The starting design is an 87-residue helical minibinder aimed at the HTH-type transcriptional regulator SarZ.

Target sequence: MEIVEFKNTTWDILRSISENMDKLFRPVGEHYGLTMMQVRILLEIGNRTRTVGSLGKSISVAGGNISAMCKKLEKEGFVMRSRDSADERIVNVTLSEKGKKTIKMIEKDLQRLYAESLAQVDQEDLRNMIIGLEKFNQMVQKMLSTRS

Starting binder: MELIKKLKEEVKELKELAGGSYKDIIEEIEKAVEKVEKKPDEDTLMKIIFLAASLLQLAIGMSPEYIAKLQSIIQTALEIIEELEAQ

A model of the two together, with the target as the first chain:
């Protein structure tokens, strides 16, 4: 297999996986009136206090965009925002009680979805999928360290 | 109004760049843009921003032009919100 063909094939597979996972998981959040990005933000907060800046970095979203997103989530009752006492430029974010409850329900629905979908998959196939993904990621990590 | 026209054109270009991928979420964005055309409001524009940001998280394997269009859509929607807040 030529290196260019391998790159193109793996890229097409990753794109197809991403699209299929969207079709599978997006309805879970939509059941609660949330987009996938909204669900992602709530999950990234979890039971912690996060800063708007740290969320932006974790989700790879520019600071202005993440700030507007958190403000909207607060208006909808999913999060609580407060300015940091030591530096008013820093905004702290936590889940509200509604946010915590919603995430628990989403996690429960995801567990049900996984259990139903994976019940018929052979354990050796699951192992091989993980090995393949680990090897691919290790190759990419070596490429990154060679460039540094 | 010029920004709203730009937003509508950007979403049309996004749909072409997607090549049929993510059809349901792109159609939801299109519907939200039509609503903004009739009556601009921050809640609908924020919905567009959340949907476009969701597509960015799903953009592995998509062209650089597709990714740039999503970023432009988010920026345009934010600019419209800023105009609404300035009124």
């Amino acid at each position: 297999m030529e290196i260019v063909e391998f790159k193109n094939t793996t890229w097409d597979i990753l794109r197809s996986i991403s699209e299929n996972m969207d079709k599978l998981f997006r309805p879970v959040g939509e059941h609660y009136g949330l987009t996938m990005m909204q669900v992602r933000i709530l999950l990234e907060i979890g039971n912690r206090t996060r800063t708007v800046g740290s969320l932006g970095k974790s989700i790879s979203v520019a600071g202005g965009n993440i700030s507007a997103m958190c403000k909207k989530l607060e208006k909808e009752g999913f999060v609580m925002r407060s300015r940091d006492s030591a530096d008013e430029r820093i905004v702290n974010v936590t889940l509200s009680e509604k946010g915590k409850k919603t995430i628990k329900m989403i996690e429960k629905d995801l567990q049900r979805l996984y259990a139903e979908s994976l019940a018929q998959v052979d354990q050796e196939d699951l192992r091989n999928m993980i090995i393949g993904l680990e090897k691919f990621n290790q190759m990419v990590q070596k490429m990154l360290s060679t460039r540094s | 109004m010029e920004l709203i026209k730009k937003l509508k054109e950007e979403v049309k270009e996004l749909k072409e760049l997607a090549g049929g991928s993510y059809k349901d979420i792109i159609e939801e964005i299109e519907k939200a843009v039509e609503k903004v055309e009739k009556k601009p409001d921050e809640d609908t524009l924020m919905k567009i921003i959340f949907l476009a940001a969701s597509l960015l998280q799903l953009a592995i394997g998509m062209s650089p032009e597709y990714i740039a269009k999503l970023q432009s859509i988010i920026q345009t929607a934010l600019e419209i919100i800023e105009e609404l807040e300035a009124q």

The binder's third helix does much of the touching, with M46 and F50 against a patch that includes the target's M37, A68, M69 and K72. The loop after that helix reaches the target's W11, L14 and R15, while binder residues 21 to 25 meet the target helix running from R15 to R26. Every structure and change in binding here is computed, not measured. Each mutant is built on and compared with the reference, the best design so far.

## Mutant 1: positions 25, 58, 60

The swaps are I to P at position 25, L to S at 58 and I to V at 60. The old side chains rest on the target's R26, D22/M36 and W11/L14, respectively. Predicted affinity goes down sharply, and no reliable pose emerges. Proline may disrupt helix 2 while the smaller side chains give up packing, but these effects cannot be separated.

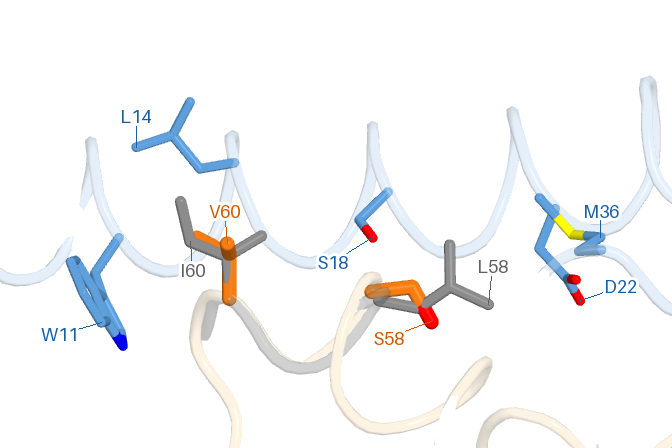
Binder I60V and L58S laid onto the reference pose near target W11, L14 and D22, with old side chains gray, new ones orange and target residues blue. Only one of the repeated predictions is pictured each time, with dashes for its possible hydrogen bonds; only those that persist from model to model count as bonds in the text.

## Mutant 2: position 22

This mutant swaps Y to R at position 22, where the tyrosine hydrogen-bonds to the target's S18 and E19 and leans on E19 and D22. The thing to know is that it weakens the predicted interaction. Arginine keeps the S18 bond but loses the E19 bond and the D22 contact. It forms no salt bridge here, which may leave those losses unpaid.

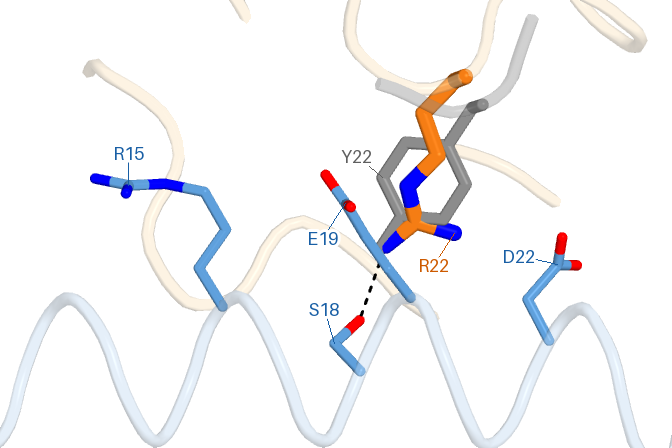
Binder Y22R beside target S18, E19 and D22.

## Mutant 3: position 25

Next is I to Q at position 25, whose isoleucine lies against the target's R26. Per the model, binding moves far downward, with no dependable placement. Arginine has a greasy stem beneath its charged tip, and a polar glutamine probably covers it poorly.

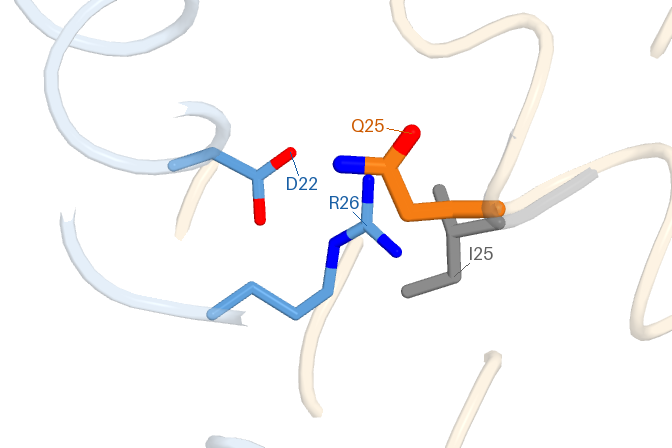
Binder I25Q laid onto the reference pose by target D22 and R26.

## Mutant 4: positions 50, 54, 61, 62

The swaps are F to T at position 50, S to M at 54, G to E at 61 and M to W at 62. F50 spans the target's T35, M37, Q38, M69 and K72, and S54 bonds to its M37 backbone. G61 and M62 lie by the target's R15. These swaps are expected to lower affinity greatly, and the pose becomes uncertain. Losing the broad ring is one plausible cause among several.

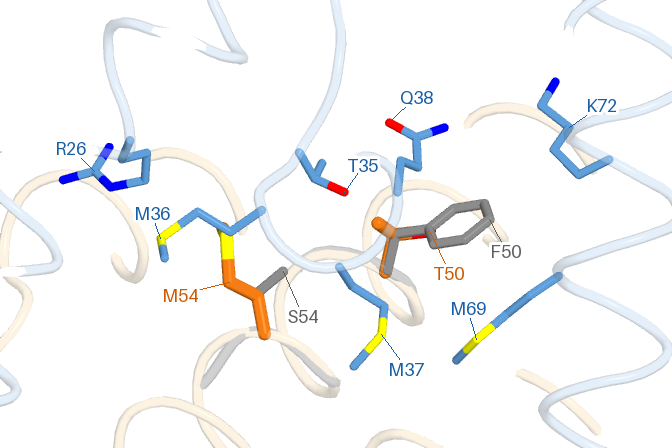
Binder F50T and S54M laid onto the reference pose near target M36, M37 and M69.

## Mutant 5: position 54

Here S to D at position 54 replaces the serine that hydrogen-bonds to the target's M37 backbone. There is reason to expect stronger binding. Aspartate keeps that bond, adds one to the target's M36 backbone and forms a salt bridge with its R26. A short acid seems well suited to accepting backbone hydrogen bonds beside a positive charge. This becomes the reference.

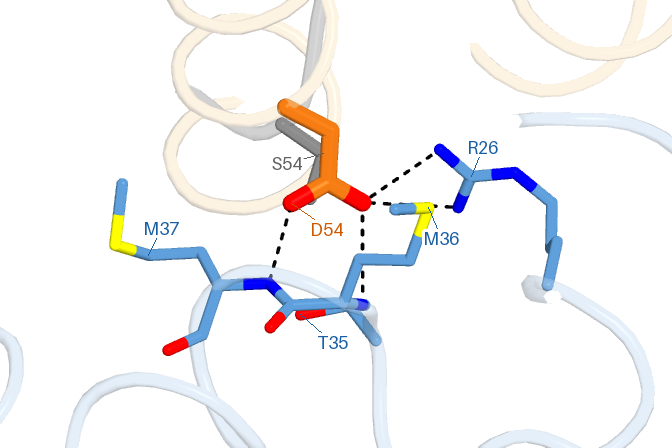
Binder S54D with target R26, M36 and M37.

## Mutant 6: positions 47, 51, 60

This mutant combines K to N at position 47, L to D at 51 and I to V at 60. K47 rests on the target's T35, L51 grazes its R26 and T35, and I60 touches its L14. Predicted affinity stands below that of the reference. N47 lets go of T35 and D51 gains no partner, while V60 touches the target's W11 and L14. Thinner packing around T35 may be the cost.

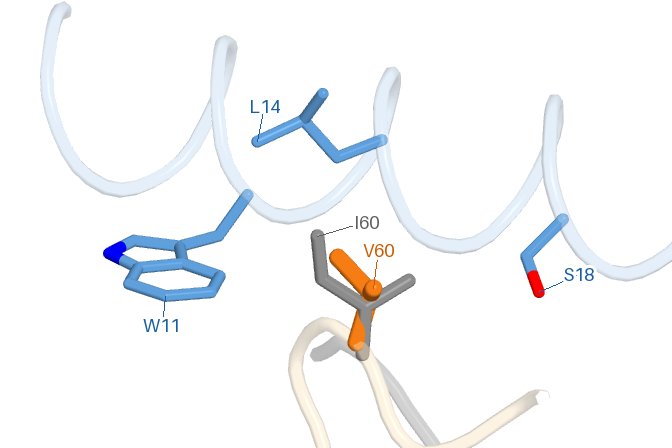
Binder I60V near target W11, L14 and S18.

## Mutant 7: positions 43, 46, 74

The swaps are D to E at position 43, M to W at 46 and I to Q at 74. D43 pairs with the target's K72 and K75, M46 covers its A68, M69 and K72, and I74 brushes its N65. Predicted affinity goes down. W46 keeps the same neighbours and Q74 bonds to N65, but E43 loses K75 and approaches the target's E76. The longer acid may carry its charge to a less welcoming spot.

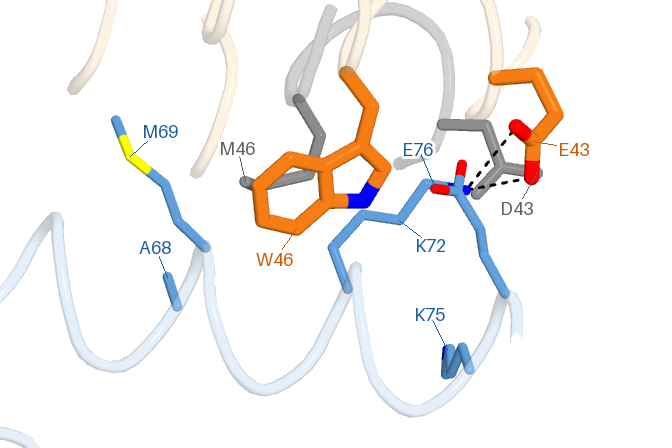
Binder M46W and D43E by target M69, K72, K75 and E76.

## Mutant 8: positions 7, 57, 58, 74

Here we have L to F at position 7, Q to Y at 57, L to A at 58 and I to V at 74. Q57 meets the target's M37 and R40, and L58 its S18 and D22; L7 and I74 make little or no contact. What matters is that the modelled interaction weakens. Y57 lies against R40 without the hydrogen bond, and A58 no longer reaches D22. That lost packing may outweigh a new salt bridge from binder D54 to target R40.

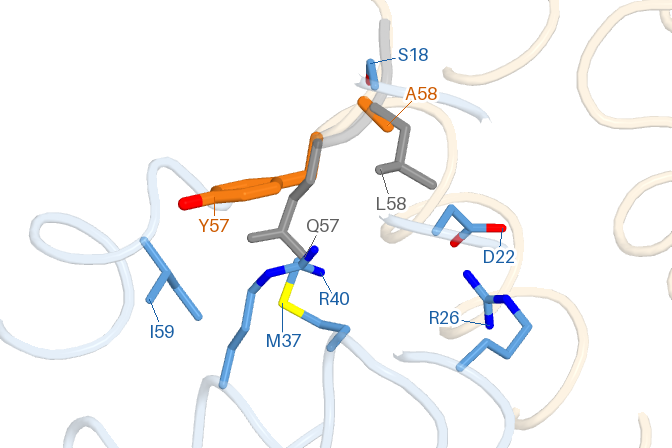
Binder Q57Y and L58A near target S18, D22, M37 and R40.

## Mutant 9: positions 22, 25, 44, 62

The swaps are Y to R at position 22, I to L at 25, T to I at 44 and M to R at 62. Y22 meets the target's S18 and E19, I25 its R26 and M62 its R15; T44 has no lasting contact. Per the model, binding moves upward, and this becomes the reference. Binder R22 now pairs with target D22 and binder R62 with target E19, though each also nears a target arginine. L25 still covers R26. The new salt bridges probably help, but R22 alone hurt in mutant 2, so context appears to matter and no single swap earns the credit.

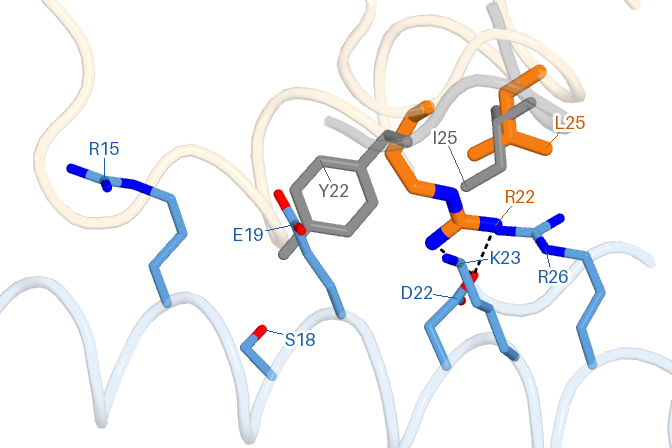
Binder Y22R and I25L with target E19, D22, K23 and R26.

## Mutant 10: position 50

This mutant swaps F to P at position 50, removing the ring that spans the target's T35, M37, Q38, M69 and K72. It is expected to lower affinity greatly. Proline reaches only Q38 and M69, and binder D43 loses its bridge to K72. Lost coverage, perhaps with a distorted helix 3, is the likely reason.

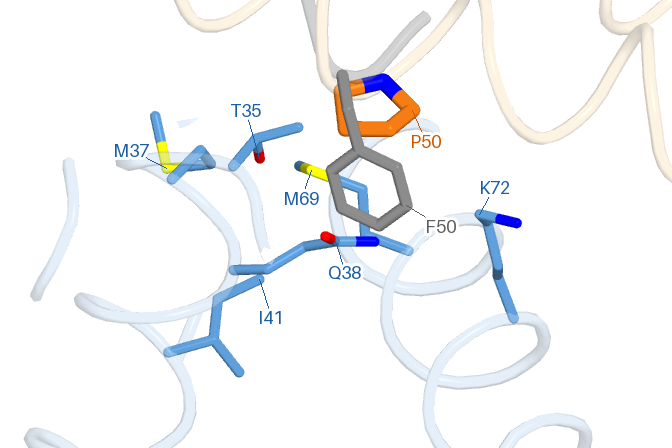
Binder F50P near target M37, Q38, M69 and K72.

## Mutant 11: position 50

Now F to M at position 50 replaces the same ring on the same target patch. There is reason to expect much weaker binding. Methionine holds the target's T35, Q38 and M69 but misses M37 and K72. Since it is hydrophobic and comfortable in a helix, the ring's breadth and shape appear to be what is missing.

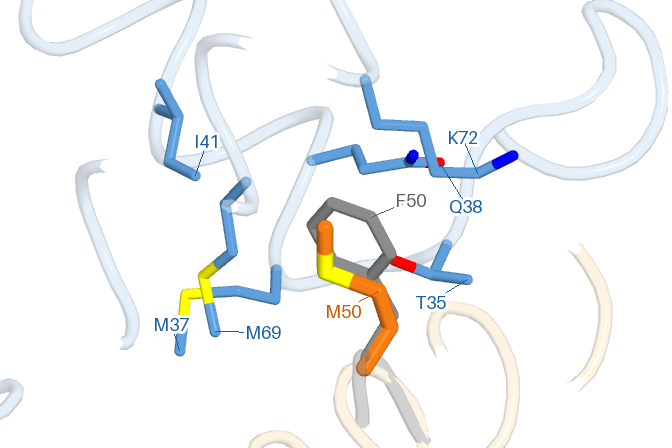
Binder F50M near target T35, M37, M69 and K72.

## Mutant 12: positions 22, 51, 58

The swaps are R to D at position 22, L to F at 51 and L to Y at 58. R22 pairs with the target's D22, L51 skims its R26 and T35, and L58 rests on its S18 and D22. Predicted affinity stands far below that of the reference, without a trustworthy pose. An acid facing the target's D22 should be repelled, and the new rings may crowd the interface.

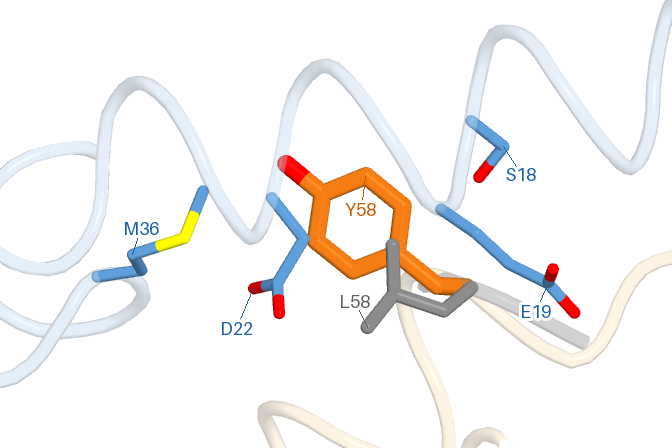
Binder L58Y by target S18, E19, D22 and M36.

## Mutant 13: position 60

Next is I to F at position 60, which lies on the target's W11, L14 and R15 and bonds to R15 through its backbone. Predicted affinity stays about the same. Phenylalanine keeps all these contacts, suggesting room for a larger hydrophobe but little reward. The reference keeps I60.

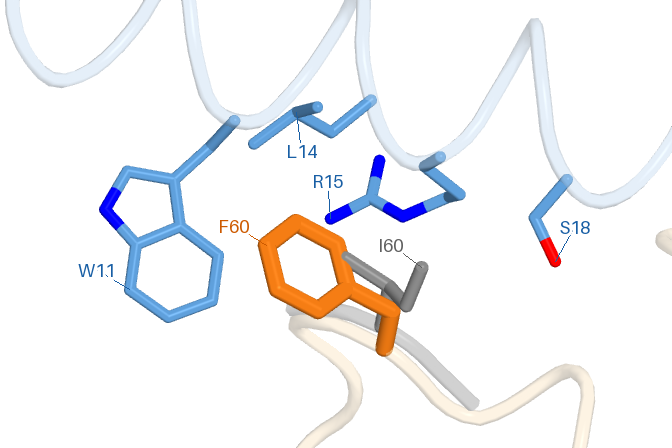
Binder I60F against target W11, L14 and R15.

## Mutant 14: positions 50, 58, 60, 82

This mutant combines F to L at position 50, L to T at 58, I to V at 60 and E to N at 82. The first three touch the target's patch around M37, its S18/D22 and its W11/L14/R15, respectively; E82 has no steady partner. The thing to know is that the predicted interaction weakens. L50 keeps M37 but misses K72, and V60 loses the backbone bond to R15. Smaller side chains probably fill the interface less well.

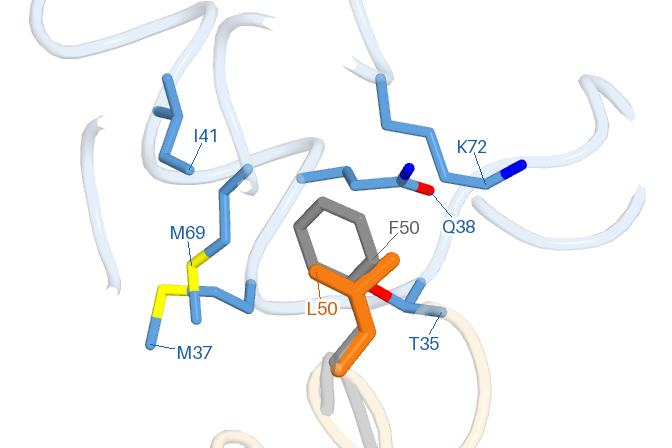
Binder F50L near target M37, Q38, M69 and K72.

## Mutant 15: positions 34, 57, 62, 82

The swaps are E to D at position 34, Q to M at 57, R to Q at 62 and E to K at 82. Q57 meets the target's M37 and R40, R62 pairs with its E19, and neither glutamate holds on to the target. Per the model, binding moves far downward, and the pose is unreliable. Removing the charge that pairs with E19 could contribute, but the cause is unresolved.

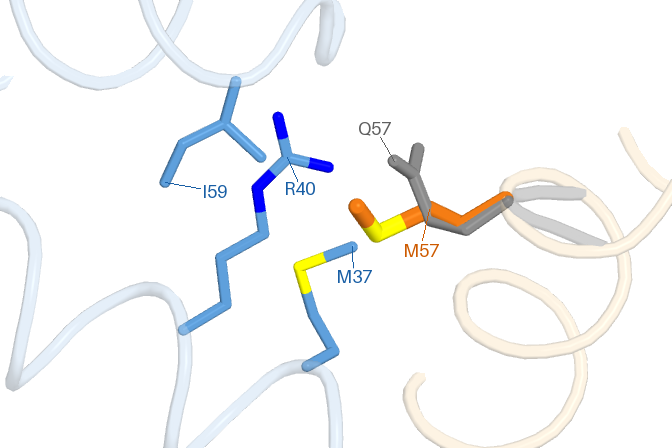
Binder Q57M laid onto the reference pose near target M37, R40 and I59.

## Mutant 16: position 22

Here R to W at position 22 replaces the arginine paired with the target's D22. The swap is expected to lower affinity. Tryptophan lies across the target's E19, D22 and K23, but in this background packing apparently cannot replace the salt bridge.

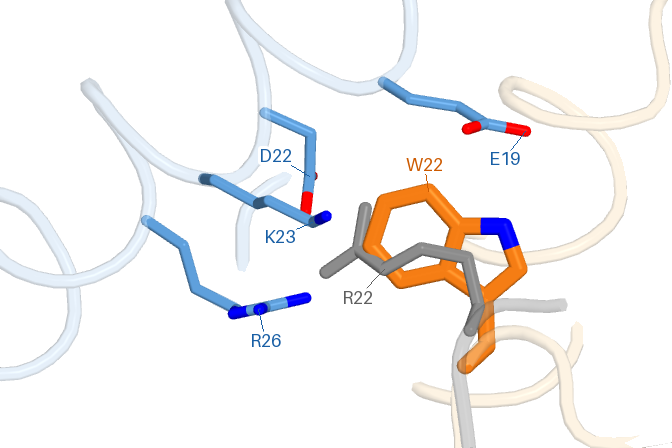
Binder R22W beside target E19, D22 and K23.

## Mutant 17: positions 49, 53, 75

The swaps are I to V at position 49, A to N at 53 and Q to N at 75. I49 grazes the target's M69, A53 touches its M37, and Q75 has no lasting contact. There is reason to expect stronger binding, and this becomes the reference. N53 keeps M37, reaches M69 and hydrogen-bonds to the target's N65, while the other two make little or no contact. That makes N53 the likeliest contributor, though it is never tested alone.

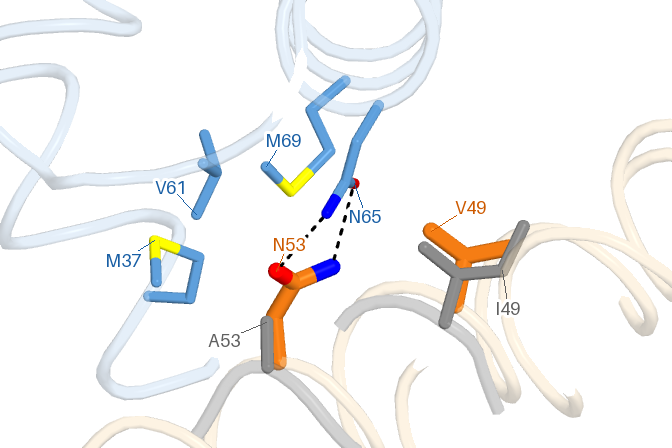
Binder A53N and I49V with target M37, N65 and M69.

## Mutant 18: positions 22, 46, 51, 78

This mutant makes R to Q at position 22, M to F at 46, L to D at 51 and L to Q at 78. R22 pairs with the target's D22, and M46 covers its A68, M69 and K72. L51 and L78 only brush the target, near T35 and N65. Predicted affinity stands far below that of the reference. Q22 loses the salt bridge and F46 loses M69, which probably outweighs a new bond from Q78 to N65.

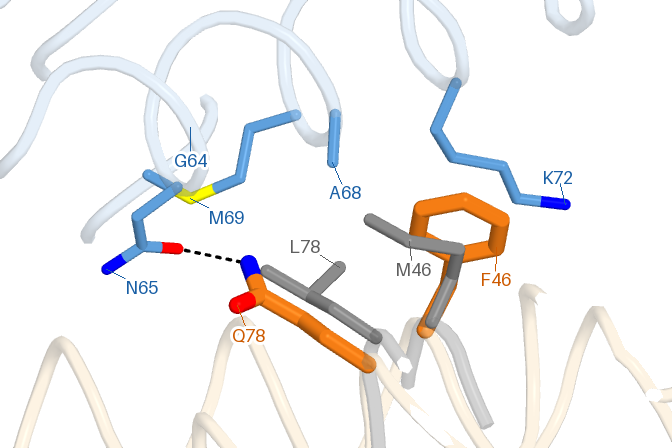
Binder M46F and L78Q near target N65, A68, M69 and K72.

## Mutant 19: position 57

The swap is Q to M at position 57, where glutamine rests on the target's M37 and hydrogen-bonds to its R40. Predicted affinity stays about level, so Q57 remains. Methionine packs against the target's M36, M37 and R40, seemingly making up for the lost bond. This swap alone is therefore unlikely to explain mutant 15.

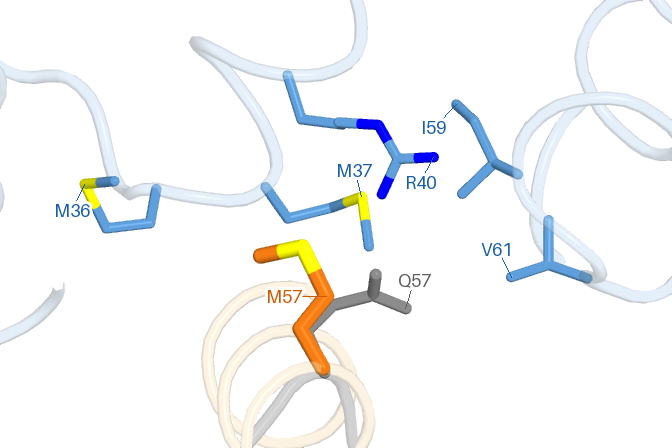
Binder Q57M with target M36, M37 and R40.

## What this target wants

The best design is mutant 17, which also carries the swaps of mutants 5 and 9. It has a confidently modelled interface and is predicted to bind far better than the start.

Final binder: MELIKKLKEEVKELKELAGGSRKDLIEEIEKAVEKVEKKPDEDILMKIVFLANDLLQLAIGRSPEYIAKLQSIINTALEIIEELEAQ

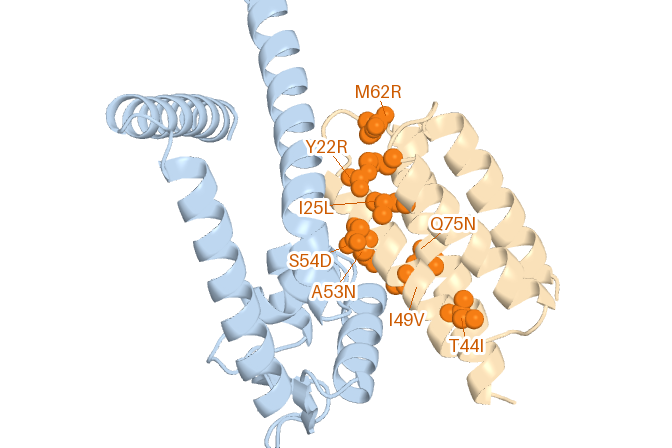
The whole final complex, with the target pale blue, the binder pale orange and side chains that differ from the start as orange spheres.

The predictions favor an interface built around binder helix 3. They most clearly support phenylalanine at position 50, spanning the target's M37, M69 and K72, and aspartate at 54, joining its R26 and M37 backbone. A hydrophobe such as leucine or isoleucine at 25 suits the target's R26. Position 57 accepts glutamine or methionine, and 60 isoleucine or phenylalanine.

In the later designs, arginine at binder position 22 is favored opposite the target's D22. Support for the binder's N53 and R62, and for keeping its D43, M46 and L58, comes only from combined swaps, and R62's bridge to target E19 is absent from the final model.

The predictions argue against replacing the ring at binder position 50, putting glutamine at 25 or trading the salt bridge at 22 for bulk. More tentatively, they disfavor proline in the contacting helices, shrinking 58 and adding an acid near the target's acidic residues.